# Fitting a helical minibinder to a DUF1460 domain

A histidine sits exposed on a strand of this target, with a serine beside it, and greasy loops and a few positive charges surround the pair. A binder has to satisfy all three kinds of neighbour at once. The target is a DUF1460 domain-containing protein, and the binder is an 83-residue helical minibinder.

Target sequence: MKVKVWTVLFMSAYLTACAAPGPEKYQTIMDSVTAEKVNKIIRSDVIPSSGENHGEVISRVSSAFLGTPYQADTLIGGPDTPESLVVNFNGVDCFTLADYVEALTRSHDQKSFLHNLTEVRYTGGNVDYLSRRHFFSDWFATTPRNARDVTPDISPDYTTADKQLNRKPDGGEYIPGLGIHSRKINYIPGKAISQQVLDQMRNGDYVGVYSPLEGLDVSHVGIVVRHDGQVWFRNASSLAANRKVVDSPFLEYMRAKPGIVVLRAE

Starting binder sequence: MSEQKKKLLFMMEVVKELLENLEKYDVDDDEEEFLENLLEDMEELERMANNGNMSFRSFAAFLNLFEFVAMNFEEIIEELAKK

Computed backbone of the complex, before any changes:
């Protein structure tokens, strides 16, 4: 009698504990205009490209965003605000552009796109604020990996910087609660970008503009595209003259910058 | 005033000083045009900051615009920082 009661209580505790995990859910925020664009890009630019090089598909998918308005701060979440999975093709910043393009390139329908977006934007696919990939280098330094750091493969003239990501000059955190992350960042100085460097760039390479700020890896992100015999930097430009996704001449844009970090998704 | 807004305002002062003293700082015609466009962009970022919406990513976007000045005109940054 006592042993049977103890055994039942023990079994009930195990079953209750096993049934408790995963009640955590997140909201998906996506308007009907965006949903139609997702479906259109997948039908027009991804499905017909089956079997093509991943970078070529990135280049084609990213062209659907040309002229999209620049819009910062479209993501929902914070230290005290539950994270939502935001999909907004009416306005992008440099990082959300990269997230959408990579997630779309991996997808075959809207359902797979939403899943892939969680894995591209969030470490471990966990939709929460502190798992959001806040830094470009999270793309190669956290799992699942979005891309490889190919910067050393592009040029032997790269430099390695030791970063304390998220650290403010006064010792505080830019993103509260994320912590400080020691990270090595490889970059090619802007003045070291030769024609040989340009020749090693591939369609669909993700490029970050290296920042000398100790707490930041890159200040901007865009995509390499090749057309008209030139290398272009496709980027969500906040410049007043642009304020949208544009193609900037790559060398002209980057020679005035501290350097480039090149990530390749395959 | 946030630290990010204070940094934006300081950097706007740097760009204005360069534009007001082209010969002193050896600013050429291409650099002058870039700095004029940069100042317009910084004024837009200031308007965004005044609306309470200068996030870490918006601040990073601003740093991207200013990095040309930081690399090529270090001396003026040091001079004005003593002020």
């Amino acid at each position: 009698m006592k042993v049977k009661v103890w055994t039942v209580l023990f079994m009930s505790a195990y079953l209750t504990a096993c049934a408790a995990p995963g009640p955590e859910k997140y909201q998906t925020i996506m308007d009907s205009v965006t949903a139609e664009k997702v479906n259109k890009i997948i039908r027009s630019d991804v499905i017909p490209s089956s079997g093509e090089n991943h970078g070529e598909v990135i280049s084609r998918v990213s062209s659907a965003f040309l002229g999209t308005p620049y819009q910062a701060d479209t993501l929902i979440g914070g230290p005290d605000t539950p994270e939502s999975l935001v999909v907004n093709f009416n306005g992008v910043d440099c990082f959300t552009l990269a997230d959408y393009v990579e997630a779309l390139t991996r997808s075959h329908d809207q359902k797979s796109f939403l899943h892939n977006l969680t894995e591209v934007r969030y470490t471990g696919g966990n939709v929460d604020y502190l798992s959001r990939r806040h830094f470009f280098s999270d793309w190669f330094a956290t799992t699942p990996r979005n891309a490889r750091d190919v910067t050393p493969d592009i040029s032997p003239d790269y430099t390695t910087a030791d970063k304390q990501l998220n650290r403010k000059p006064d010792g505080g955190e830019y993103i509260p609660g994320l912590g400080i992350h020691s990270r090595k960042i490889n970059y090619i100085p802007g003045k070291a970008i030769s024609q040989q460097v340009l020749d090693q760039m591939r369609n669909g390479d993700y490029v970050g503009v290296y920042s000398p700020l100790e707490g930041l890896d890159v200040s901007h992100v865009g995509i390499v595209v090749r057309h008209d015999g030139q290398v272009w930097f496709r980027n969500a430009s906040s410049l007043a003259a642009n304020r949208k996704v544009v193609d900037s001449p790559f060398l002209e844009y980057m020679r005035a910058k501290p350097g480039i970090v090149v990530l390749r998704a395959e | 005033m946030s630290e990010q807004k204070k940094k934006l305002l300081f950097m706007m002062e740097v760009v204005k000083e360069l534009l007001e003293n082209l010969e002193k700082y050896d600013v050429d015609d291409d650099e002058e045009e870039f700095l004029e466009n940069l100042l317009e962009d910084m004024e837009e970022l200031e308007r965004m900051a005044n609306n309470g919406n200068m996030s870490f990513r918006s601040f990073a976007a601003f740093l991207n615009l200013f990095e040309f000045v930081a690399m090529n005109f270090e001396e003026i940054i040091e001079e004005l920082a003593k002020k």

The histidine is H220 and the serine is S219. On one side of them lies a loop with L239, A240, A241 and R243; on another are Y253, A256, K257 and P258. Further off, F135, Y174, I175 and L216 form a greasy patch, with F95 and D93 nearby.

The starting binder meets this surface mainly with its third helix. Its N64 rests against S219 and H220, L65 against L239, F68 against A256, and M71 against K257 and P258. F56 covers the greasy patch, while R57 pairs with D93 and lies on F95. From the second helix, D41 reaches the backbone of A240.

The structures here are computed, not measured, and so is every verdict on binding, which reflects how a structure prediction model scored the interface. Whether any of these designs binds in reality is unknown.

Each trial changes the best design so far, called the parent.

## Trial 1: N64->M

The binder's N64 sits mid-helix at the heart of the contact. It packs against S219 and H220 and hydrogen-bonds to Y253 and K257, with its own backbone also bonding to K257. What happens if a methionine, similar in reach but greasy, takes its place?

Predicted binding is reduced, so the parent stays as it is. The model does not place M64 confidently against any target residue. A likely reason is that methionine's side chain cannot replace the hydrogen bonds asparagine makes in this polar spot.

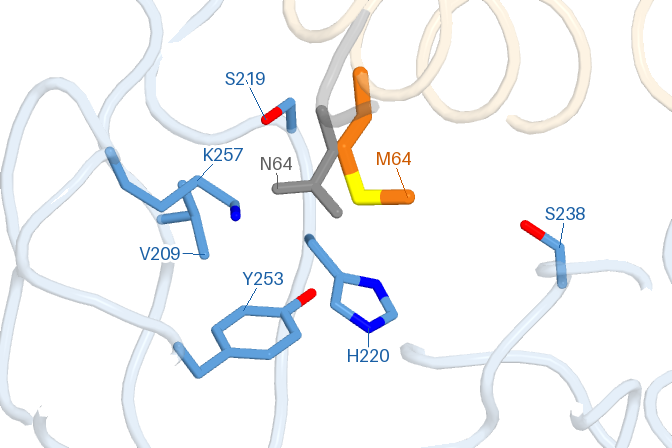
Close-up of the N64->M swap, with the old side chain in gray, the new one in orange and target residues V209, S219, H220, S238, Y253 and K257 in blue. Dashes in these pictures mark polar contacts in a single prediction; a bond that most other predictions lack is treated as absent in the text.

## Trial 2: F59->H

F59 is on the third helix but has no lasting contact with the target. Does it matter, then, if this large greasy ring becomes a smaller, polar histidine?

It matters a great deal: the design is predicted to bind far better, and H59 is carried forward in the new parent. Yet H59 has no lasting target contact either. The differences appear elsewhere. The binder's N37 now packs on A241, and E40 packs on A240 and forms a salt bridge with R243. In exchange, N64 loses its hydrogen bond to Y253 and E67 loses its bond to S219. The contacts at position 59 do not explain so large a gain; a small resettling of the binder is possible, but that is a guess.

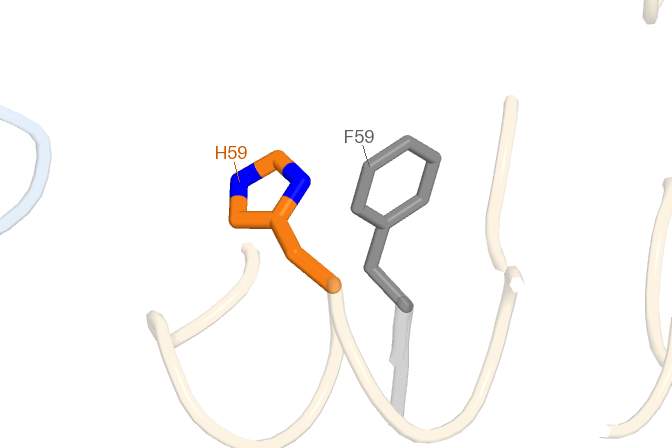
Close-up of the F59->H swap, where no target residue is close enough to be drawn.

## Trial 3: A61->V

A61 is a small residue on the third helix that only grazes the target's Y70. Valine is slightly bulkier and greasier. Would it fill space usefully here, or crowd it?

Computed binding goes down, and A61 is kept. V61 does reach more of the target, brushing S219 and S238 as well as Y70, and the binder's E67 gains a salt bridge with K257. These additions do not pay off in the prediction. Perhaps the extra greasy bulk suits the two polar serines poorly.

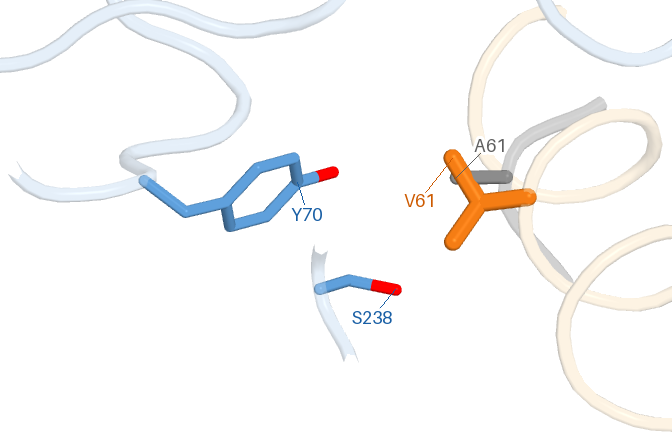
Close-up of the A61->V swap, with target residues Y70 and S238 drawn.

## Trial 4: E67->W

The binder's E67 lies near the edge of the third helix's contact, lightly touching S219 and K257. Tryptophan is much larger, flat and uncharged. Can it earn more from this surface than a glutamate that hardly uses it?

The predicted effect is strongly negative, and the parent keeps E67. W67 does find partners, lying against P212 and P258, so more contact does not mean a better score. The swap removes a negative charge beside the positive K257 and adds a great deal of bulk; either could be to blame, and this trial cannot separate them.

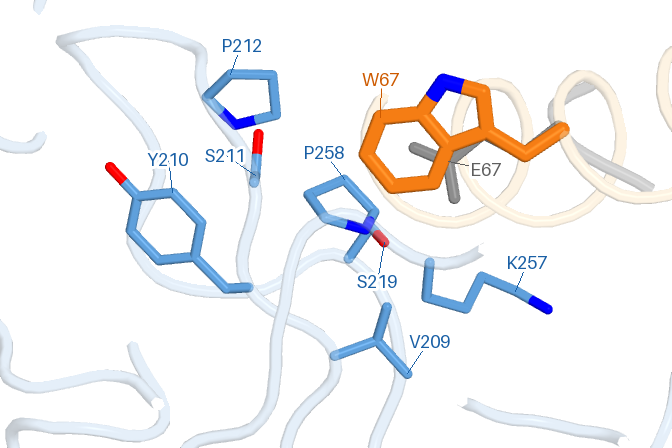
Close-up of the E67->W swap, with target residues V209, Y210, S211, P212, S219, K257 and P258 drawn.

## Trial 5: F68->H

F68 is one of the binder's central greasy residues, packed against L239, Y253 and K257. Histidine keeps a ring but makes it smaller and polar. Is the greasy surface worth more here, or the chance of a polar contact?

The design is predicted to bind better, and H68 joins H59 in the new parent. H68 holds on to all three neighbours and adds a hydrogen bond to Y253. Nearby, the binder's E67 now packs on K257. The probable reason is that a polar ring can both pack here and bond to the tyrosine, which phenylalanine's side chain cannot do.

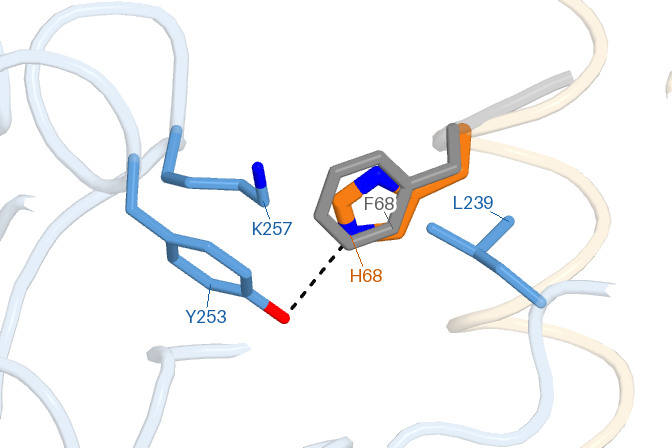
Close-up of the F68->H swap, with target residues L239, Y253 and K257 drawn.

## Trial 6: E74->D

E74 lies further along the third helix, with no lasting contact to the target. Aspartate carries the same charge on a shorter side chain. Should the interface notice?

Predicted binding is essentially unchanged, and the parent stands. D74 makes no lasting contact either. That fits a position away from the target whose charge is preserved.

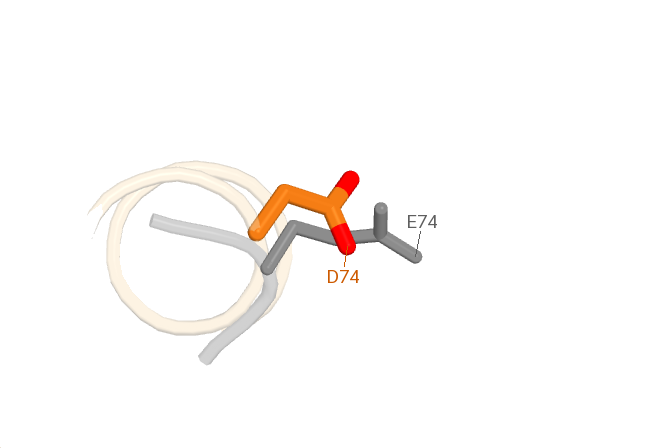
Close-up of the E74->D swap, where no target residue is close enough to be drawn.

## Trial 7: F56->M

At the start of the third helix, the binder's F56 covers the greasy patch, touching H134, F135, Y174, I175 and L216. Methionine is also large and greasy, but it is flexible and has no ring. Does the patch need an aromatic residue?

The prediction barely moves, so F56 remains. M56 touches the same five target residues. The simplest reading is that one big greasy side chain can stand in for another here, and that the ring itself brings no clear advantage.

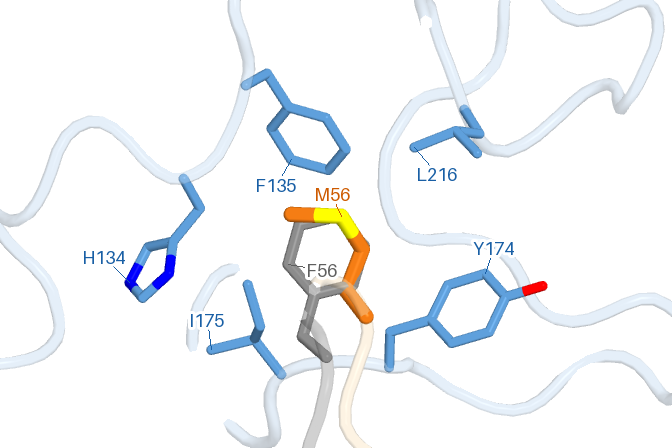
Close-up of the F56->M swap, with target residues H134, F135, Y174, I175 and L216 drawn.

## Trial 8: L65->G

The binder's L65 makes only light contact with S238 and L239. Glycine removes the side chain altogether. How much can be lost where so little is touched?

A large predicted loss follows, and L65 stays. G65 has no lasting contact with the target. Losing the greasy side chain beside L239 probably contributes, and glycine is also known to loosen helices, so two effects may be mixed together.

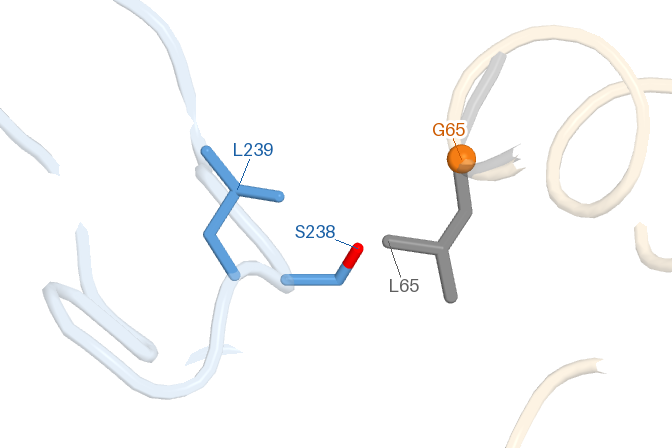
Close-up of the L65->G swap, with target residues S238 and L239 drawn.

## Trial 9: L65->A

The same leucine, with the same light touch on S238 and L239, can be trimmed more gently. Alanine is small but favours helices. Does it rescue the position?

It does not: the design is predicted to bind far worse, and the parent is kept. A65 loses its hold on the target, and the whole binder shifts in the model. N37 no longer packs on A240 or A241, nor D41 on A240. Since alanine is at home in a helix, loosening seems an unlikely cause here. The missing greasy bulk is the likelier one, and it would account for glycine's loss too.

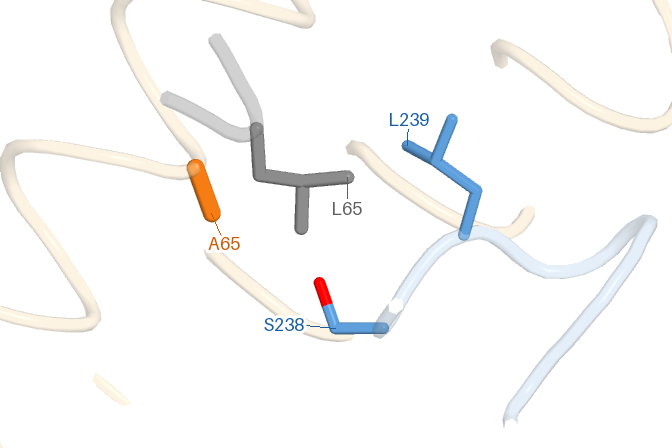
Close-up of the L65->A swap, with target residues S238 and L239 drawn.

## Trial 10: E67->D

In the current parent, E67 packs on the target's K257. Aspartate keeps the negative charge but is shorter. Is the reach important, or only the charge?

Computed binding holds about level, and E67 is retained. D67 has no lasting target contact, while the binder's M71 picks up A256. The contact with K257 therefore seems dispensable in the prediction. Aspartate may be tolerated because it adds no bulk and keeps the charge, unlike tryptophan at this position.

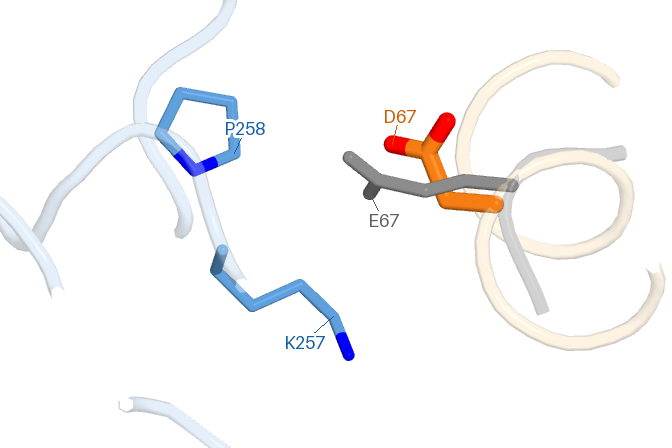
Close-up of the E67->D swap, with target residues K257 and P258 drawn.

## Trial 11: E40->R

On the second helix, the binder's E40 packs on A240 and forms a salt bridge with R243. Arginine reverses the charge, setting positive against positive. How costly is that?

There is no clear cost: the prediction stays about the same, and so does the parent. R40 gives up the salt bridge but still packs on A240. That shared packing may be what matters more, with the salt bridge adding little.

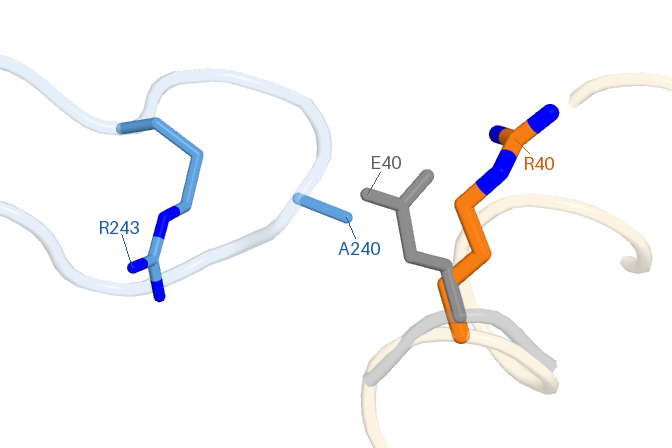
Close-up of the E40->R swap, with target residues A240 and R243 drawn.

## Trial 12: N64->Q

N64 now packs on S219 and H220, without the hydrogen bonds it had at the start. Glutamine has the same polar group on a side chain one carbon longer. Is polarity enough at this spot?

The design is predicted to bind worse, and N64 is kept. Q64 still packs on S219 and H220 and even gains a hydrogen bond to S238, but the binder's E67 lets go of K257. Polarity alone evidently does not satisfy the model. The longer side chain may simply fit less well, which could also have counted against methionine.

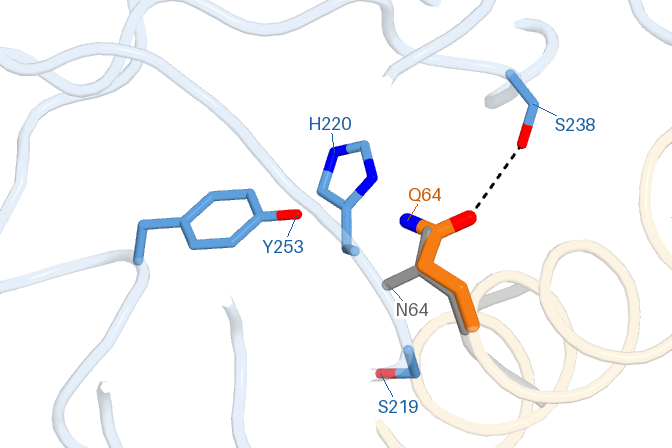
Close-up of the N64->Q swap, with target residues S219, H220, S238 and Y253 drawn.

## Trial 13: E40->Q

E40 again packs on A240 and pairs with R243. Glutamine is nearly the same size but neutral. Does removing the charge, without reversing it, change anything?

Again the prediction is about level, and E40 remains. Q40 keeps A240 and loses the salt bridge, just as arginine does. The charge at this position appears to matter little.

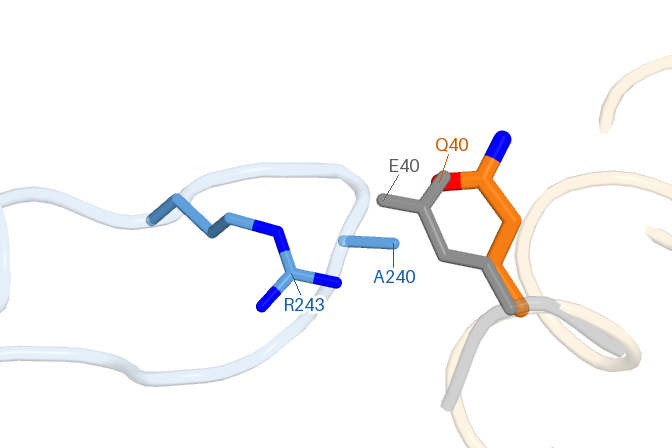
Close-up of the E40->Q swap, with target residues A240 and R243 drawn.

## Trial 14: F56->S

F56 still covers H134, F135, Y174, I175 and L216. Serine is tiny and polar, so most of that greasy cover must go. Can the patch spare it?

The predicted effect is positive, and S56 is carried forward. S56 keeps only F135 and Y174. Meanwhile the binder's H59 packs on P169 and hydrogen-bonds to Y174, and L65 packs on L239. A smaller residue at 56 may leave room for H59 to reach the target, something the bulky methionine would not do.

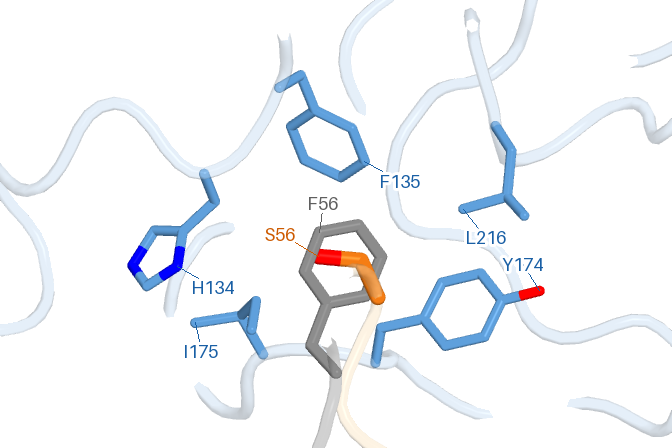
Close-up of the F56->S swap, with target residues H134, F135, Y174, I175 and L216 drawn.

## The best design

The best design overall carries three swaps, F59->H, F68->H and F56->S, and is predicted to bind far better than the starting binder.

Final binder sequence: MSEQKKKLLFMMEVVKELLENLEKYDVDDDEEEFLENLLEDMEELERMANNGNMSSRSHAAFLNLFEHVAMNFEEIIEELAKK

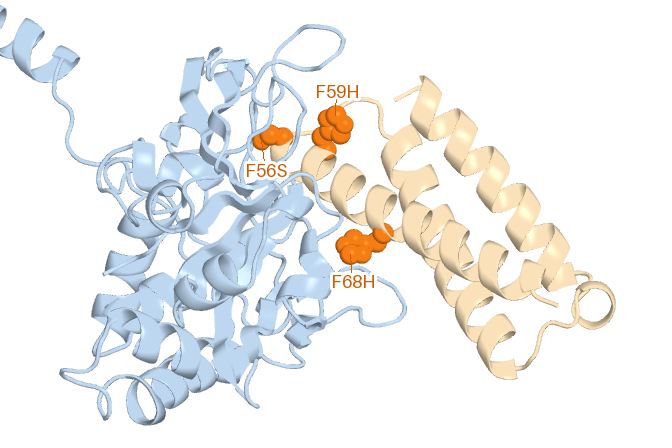
The whole final complex, with the target in pale blue, the binder in pale orange and the side chains that differ from the start as orange spheres.

## What this target wants from a binder

The predictions favor a third helix that mixes one firm greasy anchor with compact polar residues. The anchor is L65, beside L239: both cuts to it, to glycine and to alanine, are predicted to be very costly. At 64, facing S219 and H220, asparagine is preferred over greasy methionine and over longer glutamine, so both polarity and size seem to count.

Histidine does well at 68, where it packs on L239 and bonds to Y253. It also does well at 59, though its contacts with P169 and Y174 appear only once serine is at 56, so the first gain there remains unexplained. At 56, small and polar is favored over large and greasy.

Some positions are forgiving. At 40, the charge can be lost or reversed with little predicted change while A240 stays covered. Position 74 accepts a shorter acid, as does 67.

What to avoid is bulk added for its own sake: tryptophan at 67 and valine at 61 both gain contacts and are still predicted to bind worse. D41, which reaches the backbone of A240, and R57, which lies on F95, stay in the final interface, but no trial changes them, so their importance is untested.